The target is a protein from Pumilibacter that contains a Spo0A C-terminal domain, the DNA-binding part of a regulator of sporulation. The site is a mostly helical surface, with neighbouring loops, that mixes charged and hydrophobic side chains. The binder is an antibody Fv. All structures and binding effects here come from computation rather than measurement.

Target sequence: MEKQVTRMTVQRLLISLGVTPKSNGYRYLTSAIMIKLEKRPGDVTMLRLCEQLGAENNATAASVERSMRFAIERAYNLNKLSGINDLFNAYVITKSPTLSDFIMYLVEYLDSFYQFDDLRIV

Starting design: VH: EVQLQESGPGLVKPSQSLSLTCTVTGYSITDDFYWNWLRQLPGNKLEWMGYINYLGITDYNPSLKRRISITRDTSKNQFFLQLNSVTTEDTATYYCARNSYDILWAMEYWGQGTSVTVSS VL: DIQMTQTTSSLSASLGDRVTISCRASQDIGKYLNWYQQKPDGTVKLLIYYASKLQSGVPSRFSGSGSGTDYSLTISNLDQDDIATYFCQQAYDDVLTFGGGTKLEIK

This is the structural model for those sequences.
Amino acid sequence: MEKQVTRMTVQRLLISLGVTPKSNGYRYLTSAIMIKLEKRPGDVTMLRLCEQLGAENNATAASVERSMRFAIERAYNLNKLSGINDLFNAYVITKSPTLSDFIMYLVEYLDSFYQFDDLRIV
Amino acid sequence: EVQLQESGPGLVKPSQSLSLTCTVTGYSITDDFYWNWLRQLPGNKLEWMGYINYLGITDYNPSLKRRISITRDTSKNQFFLQLNSVTTEDTATYYCARNSYDILWAMEYWGQGTSVTVSS
Amino acid sequence: DIQMTQTTSSLSASLGDRVTISCRASQDIGKYLNWYQQKPDGTVKLLIYYASKLQSGVPSRFSGSGSGTDYSLTISNLDQDDIATYFCQQAYDDVLTFGGGTKLEIK
Repeated sequence: MEKQVTRMTVQRLLISLGVTPKSNGYRYLTSAIMIKLEKRPGDVTMLRLCEQLGAENNATAASVERSMRFAIERAYNLNKLSGINDLFNAYVITKSPTLSDFIMYLVEYLDSFYQFDDLRIV
Repeated sequence: EVQLQESGPGLVKPSQSLSLTCTVTGYSITDDFYWNWLRQLPGNKLEWMGYINYLGITDYNPSLKRRISITRDTSKNQFFLQLNSVTTEDTATYYCARNSYDILWAMEYWGQGTSVTVSS
Repeated sequence: DIQMTQTTSSLSASLGDRVTISCRASQDIGKYLNWYQQKPDGTVKLLIYYASKLQSGVPSRFSGSGSGTDYSLTISNLDQDDIATYFCQQAYDDVLTFGGGTKLEIK
């Protein structure tokens, strides 16, 4: 039995990790994760991703990167990112992750584990 | 153990371009962080000029945006400032510095500073 | 741009004294306020970030406080090495801005 990963799936995961829906970082992270899930390995660099999201949202790549980074840092400071350790049942988050690492963890979870995992995402 | 060091000409003629190099040791400029240029104008006026980050994304102070370019050479672990069409008002001490989001945009490591005079 | 004001440009005190340096922002900056020490030779060091958090390696006799628009750096038990100019900097806005500095002299 396989669960499909939809935009709503990504949004619920982000909210559960303390990324609030009111921020530009939430919207950018949702789109970034969806793009990474649909790509072939190596098709989209983080630089190109930030440029693409900037163009699509009338924002600079710098603003996109900062908005996503801010959302991650705030979730970390609220002690919400430890939820990633629960997803992997391992201590993978020991400090505030980089944007690349945060996206990689969530893509790995959604691509490899989510379809067999029961209700860990609230 | 992270060290930043500025280098470049100390004298530039008006209307020419100012070019400076920041050499970074002890950390790779592509691993993380934001790699900044700042300057101190006469009268203790510190000004943030812009950065190039670990991804190669740049952002600039709007007051300089038409004249400034920040680039890097990752094989040499260096990043560069170019400021075009300089005037005597660009006479300053120039610093490179590293900041991080996790210390809330504080400049945690600074170079020693290099003095640049713009004069005929 | 957010303007940062340090109304005291110069301050004189004795060894062992306690001094307070003030910084005011033109708007609420949510404690996104950092303090730097610039030695006479021009070298710059981060002291305090997020209004009150002590940077690694900085003596605990340095402390920061404040909220909203008004912030302070306090230096206790002044030492000869504290001869410097102190700058505040806001990190609330994407365009980072600095105060004009407060020069501390030991008499």

Heavy-chain residues carry the prefix H:, light-chain residues L:, and target residues none. Numbering is sequential along each chain. Each step is compared with the reference, the best design up to that point.

The first step combines H:Ile57Phe and H:Tyr101Val. H:Ile57, in CDR-H2, lies against Leu47, Cys50, Ala61, Ala62 and Glu65, while H:Tyr101, in CDR-H3, rests on Arg69 and Glu73. Once the pair is introduced, the predicted interaction weakens, and the starting design remains the reference. The phenylalanine keeps the same neighbours, but the valine only grazes Ser96. Losing the tyrosine's packing is a plausible cause, though neither substitution is tested alone.

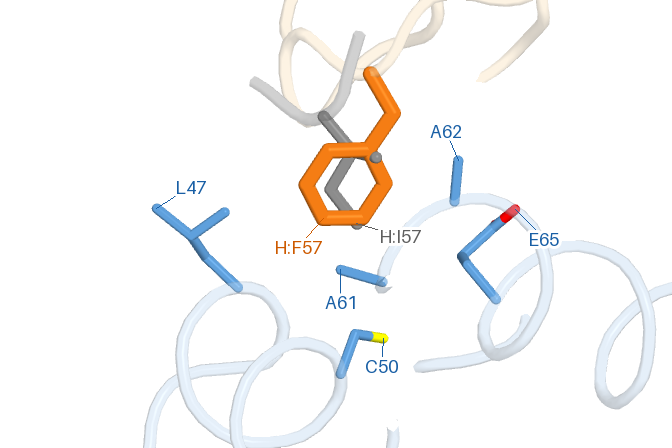
H:Ile57Phe beside Leu47, Cys50, Ala61, Ala62 and Glu65, with the old side chain in gray, the new one in orange and target residues in blue. These views use one predicted model apiece and draw its polar contacts as dashes; the description keeps to bonds found in a majority of the models.

H:Leu55Tyr and H:Ile57Lys replace the leucine that touches Met46 and the same isoleucine. On this prediction, they would make binding much weaker, and both are dropped. The variant cannot be placed reliably on the target. Extra bulk and a charge may suit this largely nonpolar patch poorly.

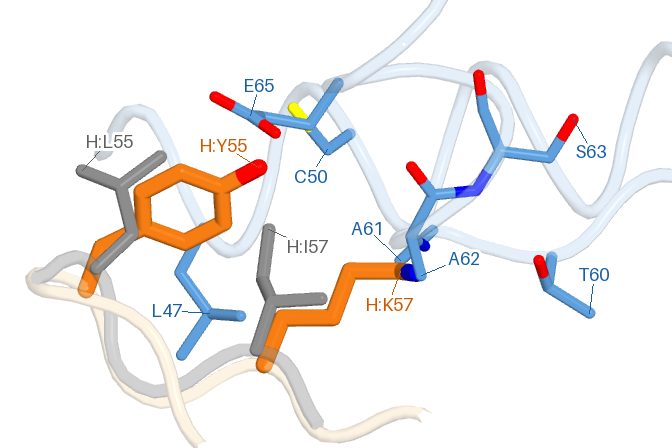
H:Leu55Tyr and H:Ile57Lys laid onto the reference pose, near Leu47, Cys50, Ala61, Ala62 and Glu65.

H:Asn53Pro changes a CDR-H2 residue that only brushes Glu65. The modelled interaction suffers greatly, and the asparagine stays. No dependable binding geometry emerges. Proline restricts the backbone and lacks an amide hydrogen, so it may distort a loop that supplies many of the contacts.

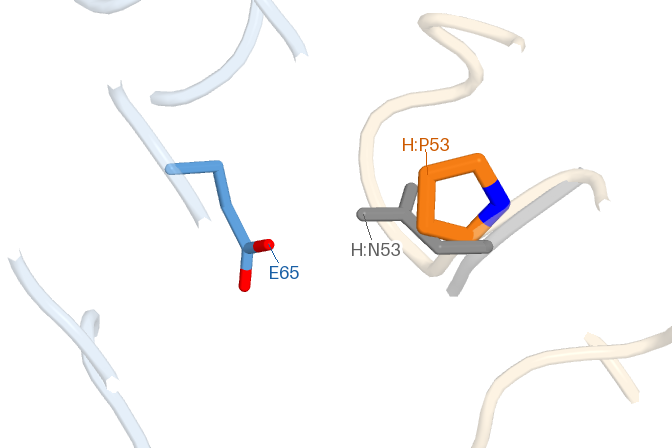
H:Asn53Pro laid onto the reference pose, near Glu65.

Consider H:Tyr51Thr with H:Ile57Val, which shortens both the tyrosine that hydrogen-bonds to Arg66 and the isoleucine beside Leu47. The pair is predicted to hurt binding badly and is discarded. The variant's position on the target is uncertain. Threonine probably cannot reach Arg66, and valine offers less surface for packing.

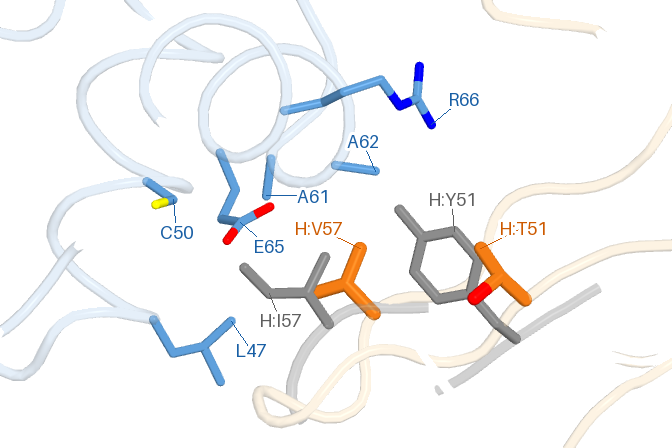
H:Tyr51Thr and H:Ile57Val with Leu47, Cys50, Ala61, Ala62, Glu65 and Arg66.

H:Asn53Lys and H:Asp102Asn alter residues in marginal contact with Glu65 and Glu73, respectively. Computed binding goes far down, leaving the reference as it is. Again there is no trustworthy model of the complex. Both failures involving H:Asn53 would fit a role in shaping CDR-H2, although here the other substitution could also be responsible.

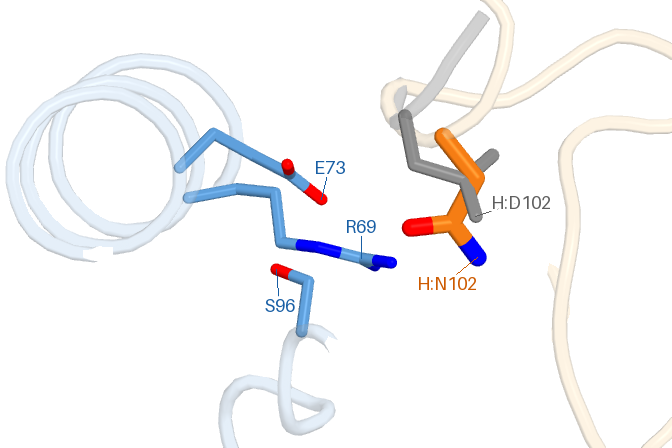
H:Asp102Asn laid onto the reference pose, near Arg69, Glu73 and Ser96.

H:Thr58Tyr enlarges a CDR-H2 residue that hardly meets Ala62. If it is engineered in, the target is expected to find the binder an essentially unchanged partner, so threonine is retained. The tyrosine is just as peripheral, which suggests that this side chain points away from the site.

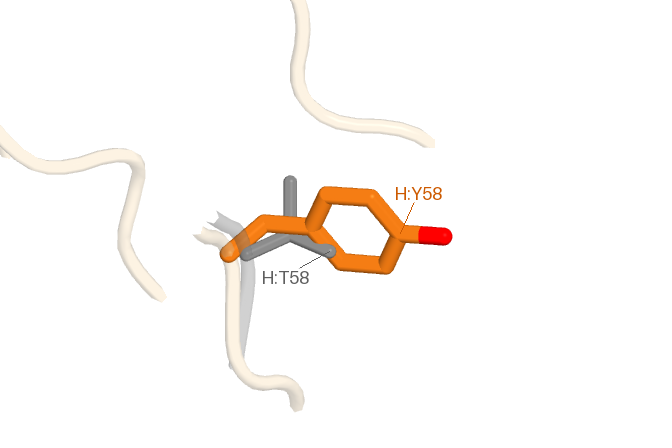
H:Thr58Tyr, with no target residue close enough to be drawn.

The next step pairs H:Leu55His with L:Asp94Leu. The leucine sits on Met46, and the CDR-L3 aspartate lies against Arg66 in a salt bridge. With both introduced, the predicted interaction weakens sharply, and neither is kept. The binder finds no well-defined placement. Removing a charge partner of Arg66 and putting a polar ring by Met46 could each contribute.

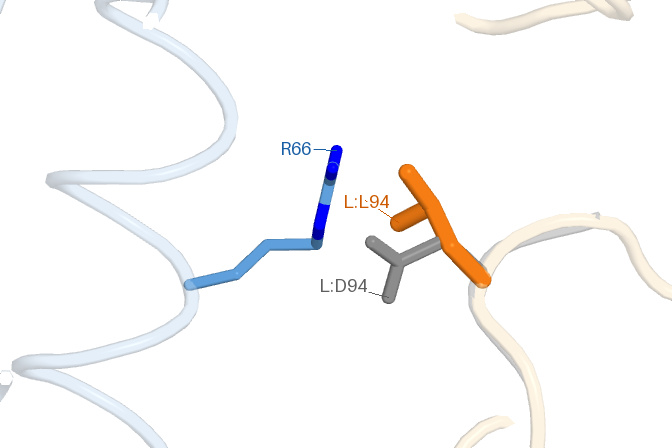
L:Asp94Leu laid onto the reference pose, near Arg66.

H:Tyr34Asp replaces a CDR-H1 tyrosine that leans on Glu65 and hydrogen-bonds to it. This would make binding weaker in the prediction, so the tyrosine stays. The aspartate forms a salt bridge with Arg69, but H:Asp32 loses its own bridge to that arginine. The new charge also sits close to Glu65, so a hydrogen bond appears to be traded for repulsion.

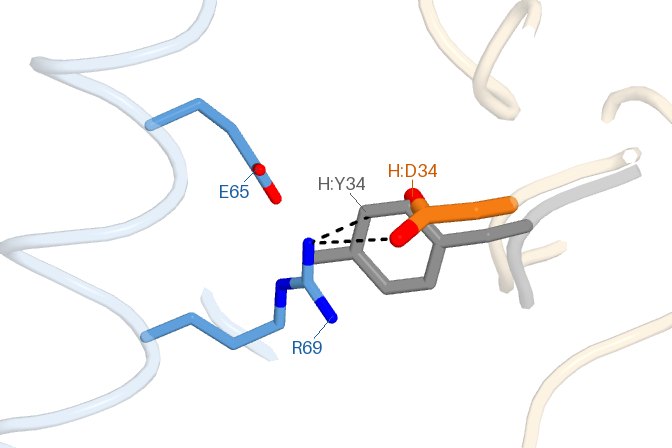
H:Tyr34Asp with Glu65 and Arg69.

H:Ile57Leu swaps in an isomer at the position touching Leu47, Cys50, Ala61, Ala62 and Glu65. The modelled interaction benefits greatly, and this variant becomes the reference. Leucine keeps Leu47, Ala61 and Ala62 but leaves Cys50 and Glu65, and H:Tyr54 now settles against Glu65. The contacts alone do not explain so large a gain. Moving the branch away from the backbone may let the loop sit more comfortably.

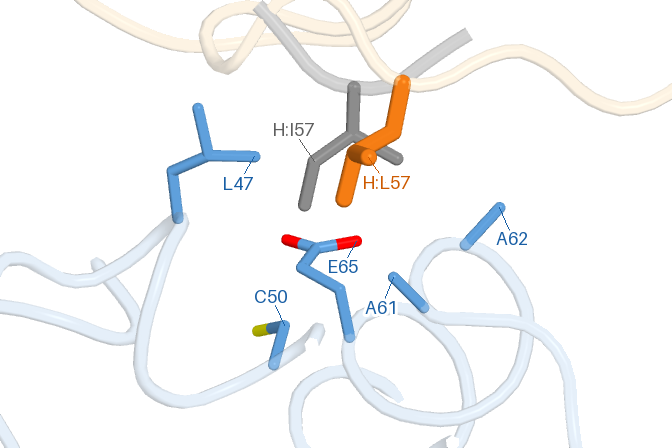
H:Ile57Leu with Leu47, Cys50, Ala61, Ala62 and Glu65.

Take H:Trp105Phe, which shrinks the CDR-H3 ring lying against Arg66. It makes no real difference to predicted binding and is not adopted at this step. Phenylalanine covers the same arginine, and H:Asn53 gains a hydrogen bond to Glu65. Either aromatic ring seems adequate here.

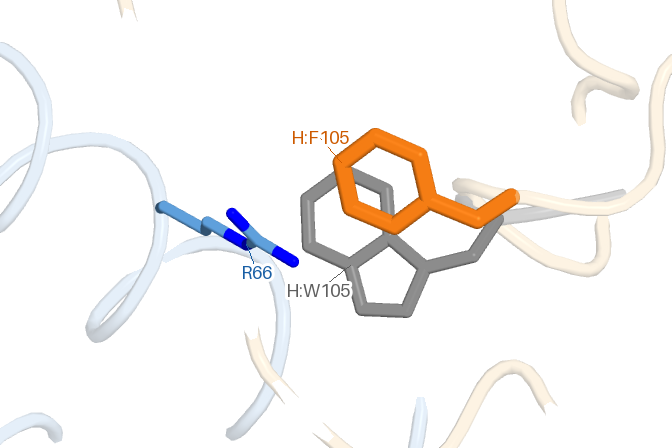
H:Trp105Phe with Arg66.

H:Thr58Ser comes with L:Gly30Glu. The threonine skims Ala62, and the CDR-L1 glycine has no lasting contact with the target. Computed binding goes up, and both substitutions enter the reference. L:Glu30 forms a salt bridge with Arg74. The serine remains peripheral, while H:Tyr51 gains a hydrogen bond to the Ala62 backbone and H:Asp59 gains one to Thr60. The bridge is an appealing explanation, but a subtle adjustment of CDR-H2 could matter too.

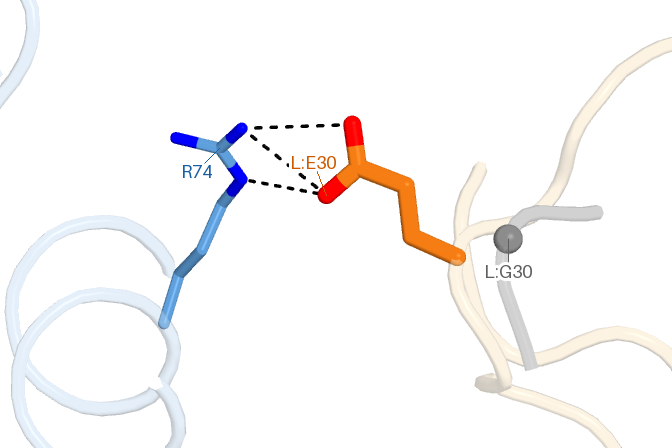
L:Gly30Glu with Arg74.

H:Tyr34Phe and L:Glu30Asp remove the hydroxyl that bonds to Glu65 and shorten the acid that pairs with Arg74. The target is expected to find this variant a looser partner, so the reference holds. Phenylalanine lies against Glu65, Arg66 and Arg69 without the hydrogen bond, and aspartate makes no stable contact. The recent bonds to Ala62 and Thr60 also disappear. The hydroxyl and the glutamate's reach may both matter, though their effects are not separated.

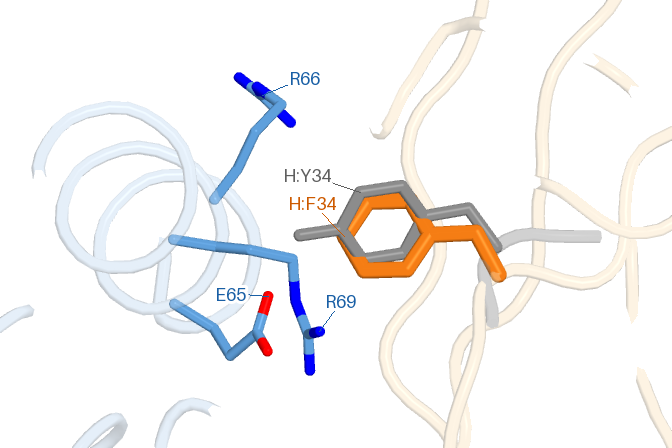
H:Tyr34Phe with Glu65, Arg66 and Arg69.

H:Leu55Val is combined with H:Ile103Lys. The leucine now contacts both Met46 and Leu47, and the backbone of the CDR-H3 isoleucine hydrogen-bonds to Glu73. Once these are introduced, the predicted interaction weakens severely, and they are rejected. Valine reaches only Met46, and lysine does not engage the target. H:Tyr51 and H:Asp59 lose hydrogen bonds as well, suggesting that the disturbance spreads beyond the substituted residues.

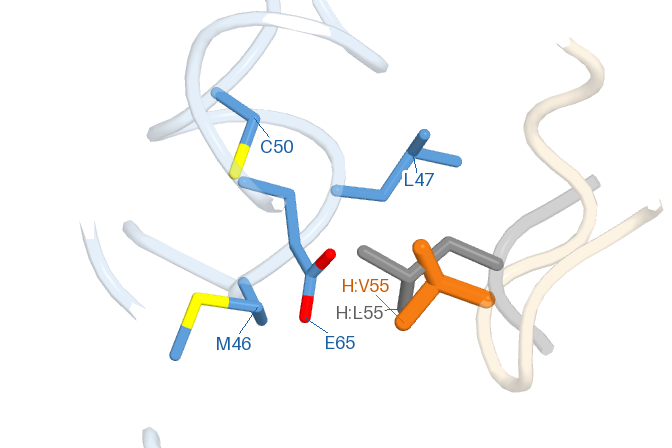
H:Leu55Val with Met46, Leu47, Cys50 and Glu65.

H:Asn99Asp changes a CDR-H3 residue with no persistent target contact, and is accompanied by H:Trp105Phe at the ring beside Arg66. On this prediction, the pair would make binding stronger, and it becomes part of the reference. The aspartate makes no steady contact either, and phenylalanine stays on Arg66. That arginine exchanges its links to H:Tyr51's hydroxyl and H:Asp59 for hydrogen bonds with the backbone of L:Asp93 and L:Asp94. Because H:Trp105Phe alone was neutral on an earlier reference, the gain probably involves H:Asp99, perhaps through loop shape or longer-range attraction to the site's arginines.

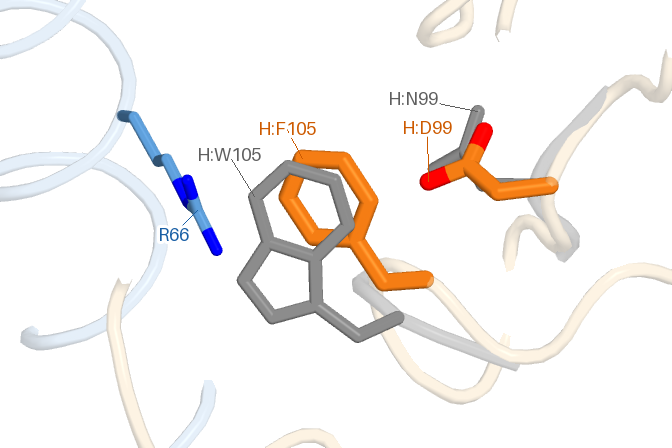
H:Asn99Asp and H:Trp105Phe with Arg66.

H:Leu57Gln puts a polar side chain where leucine meets Leu47, Ala61 and Ala62. The modelled interaction is largely unaffected, and leucine is retained. Glutamine keeps the alanines but gives up Leu47. Its similar performance suggests that moderate size and no branch next to the backbone matter more here than hydrophobicity alone.

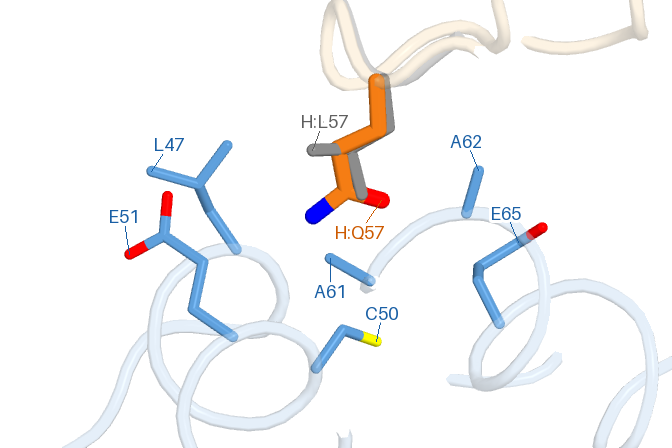
H:Leu57Gln with Leu47, Cys50, Glu51, Ala61, Ala62 and Glu65.

Consider H:Asp102Ser, which removes a charge at the fringe of Glu73. It leaves predicted binding about the same, and the aspartate stays. Serine makes equally little contact, so the charge appears dispensable.

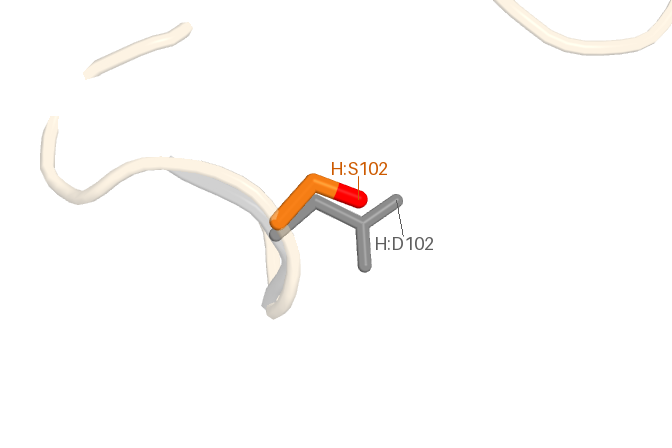
H:Asp102Ser, with no target residue close enough to be drawn.

The best design overall carries H:Ile57Leu, H:Thr58Ser, H:Asn99Asp, H:Trp105Phe and L:Gly30Glu. It is predicted to bind far better than the starting design, with a confidently modelled interface.

Final design: VH: EVQLQESGPGLVKPSQSLSLTCTVTGYSITDDFYWNWLRQLPGNKLEWMGYINYLGLSDYNPSLKRRISITRDTSKNQFFLQLNSVTTEDTATYYCARDSYDILFAMEYWGQGTSVTVSS VL: DIQMTQTTSSLSASLGDRVTISCRASQDIEKYLNWYQQKPDGTVKLLIYYASKLQSGVPSRFSGSGSGTDYSLTISNLDQDDIATYFCQQAYDDVLTFGGGTKLEIK

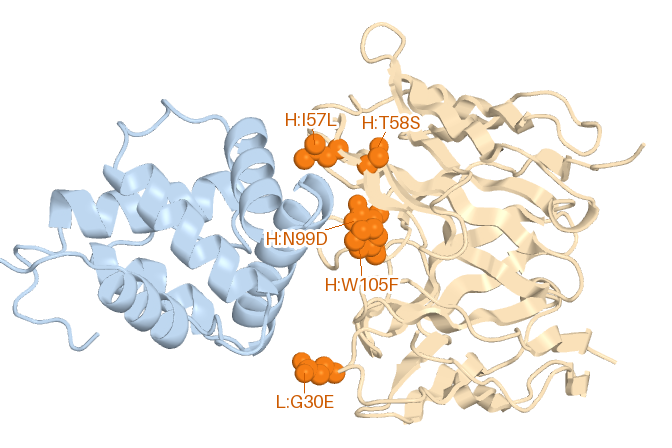
The whole final complex, with the target in pale blue, the binder in pale orange and the side chains that differ from the start as orange spheres.

Against this target, the predictions favor leucines at H:55 and H:57 over Met46, Leu47, Ala61 and Ala62, with glutamine tolerated at H:57. They favor tyrosines at H:34 and H:54 to hydrogen-bond with Glu65, and at H:51 to meet Ala62 and Arg66. Arg66 is also held by an aromatic ring at H:105 and the CDR-L3 backbone. Acids suit the other arginines, with H:Asp32 at Arg69 and the longer L:Glu30 at Arg74, and aspartate at H:99 is favored alongside H:Phe105. The final model adds H:Tyr101 at Lys95 and Ser96, H:Leu104 across Arg69, Phe70 and Glu73, and light-chain tyrosines around Phe70 and Asn77. H:58 and H:102 appear to allow some variation.

The predictions disfavor an acid at H:34 beside Glu65, proline at H:53, and isoleucine in place of leucine at H:57. On the less certain evidence of paired substitutions, they also argue against replacing H:Leu55, shortening H:Tyr51, H:Tyr101 or L:Glu30, removing the charge of L:Asp94, and placing lysine at H:53, H:57 or H:103.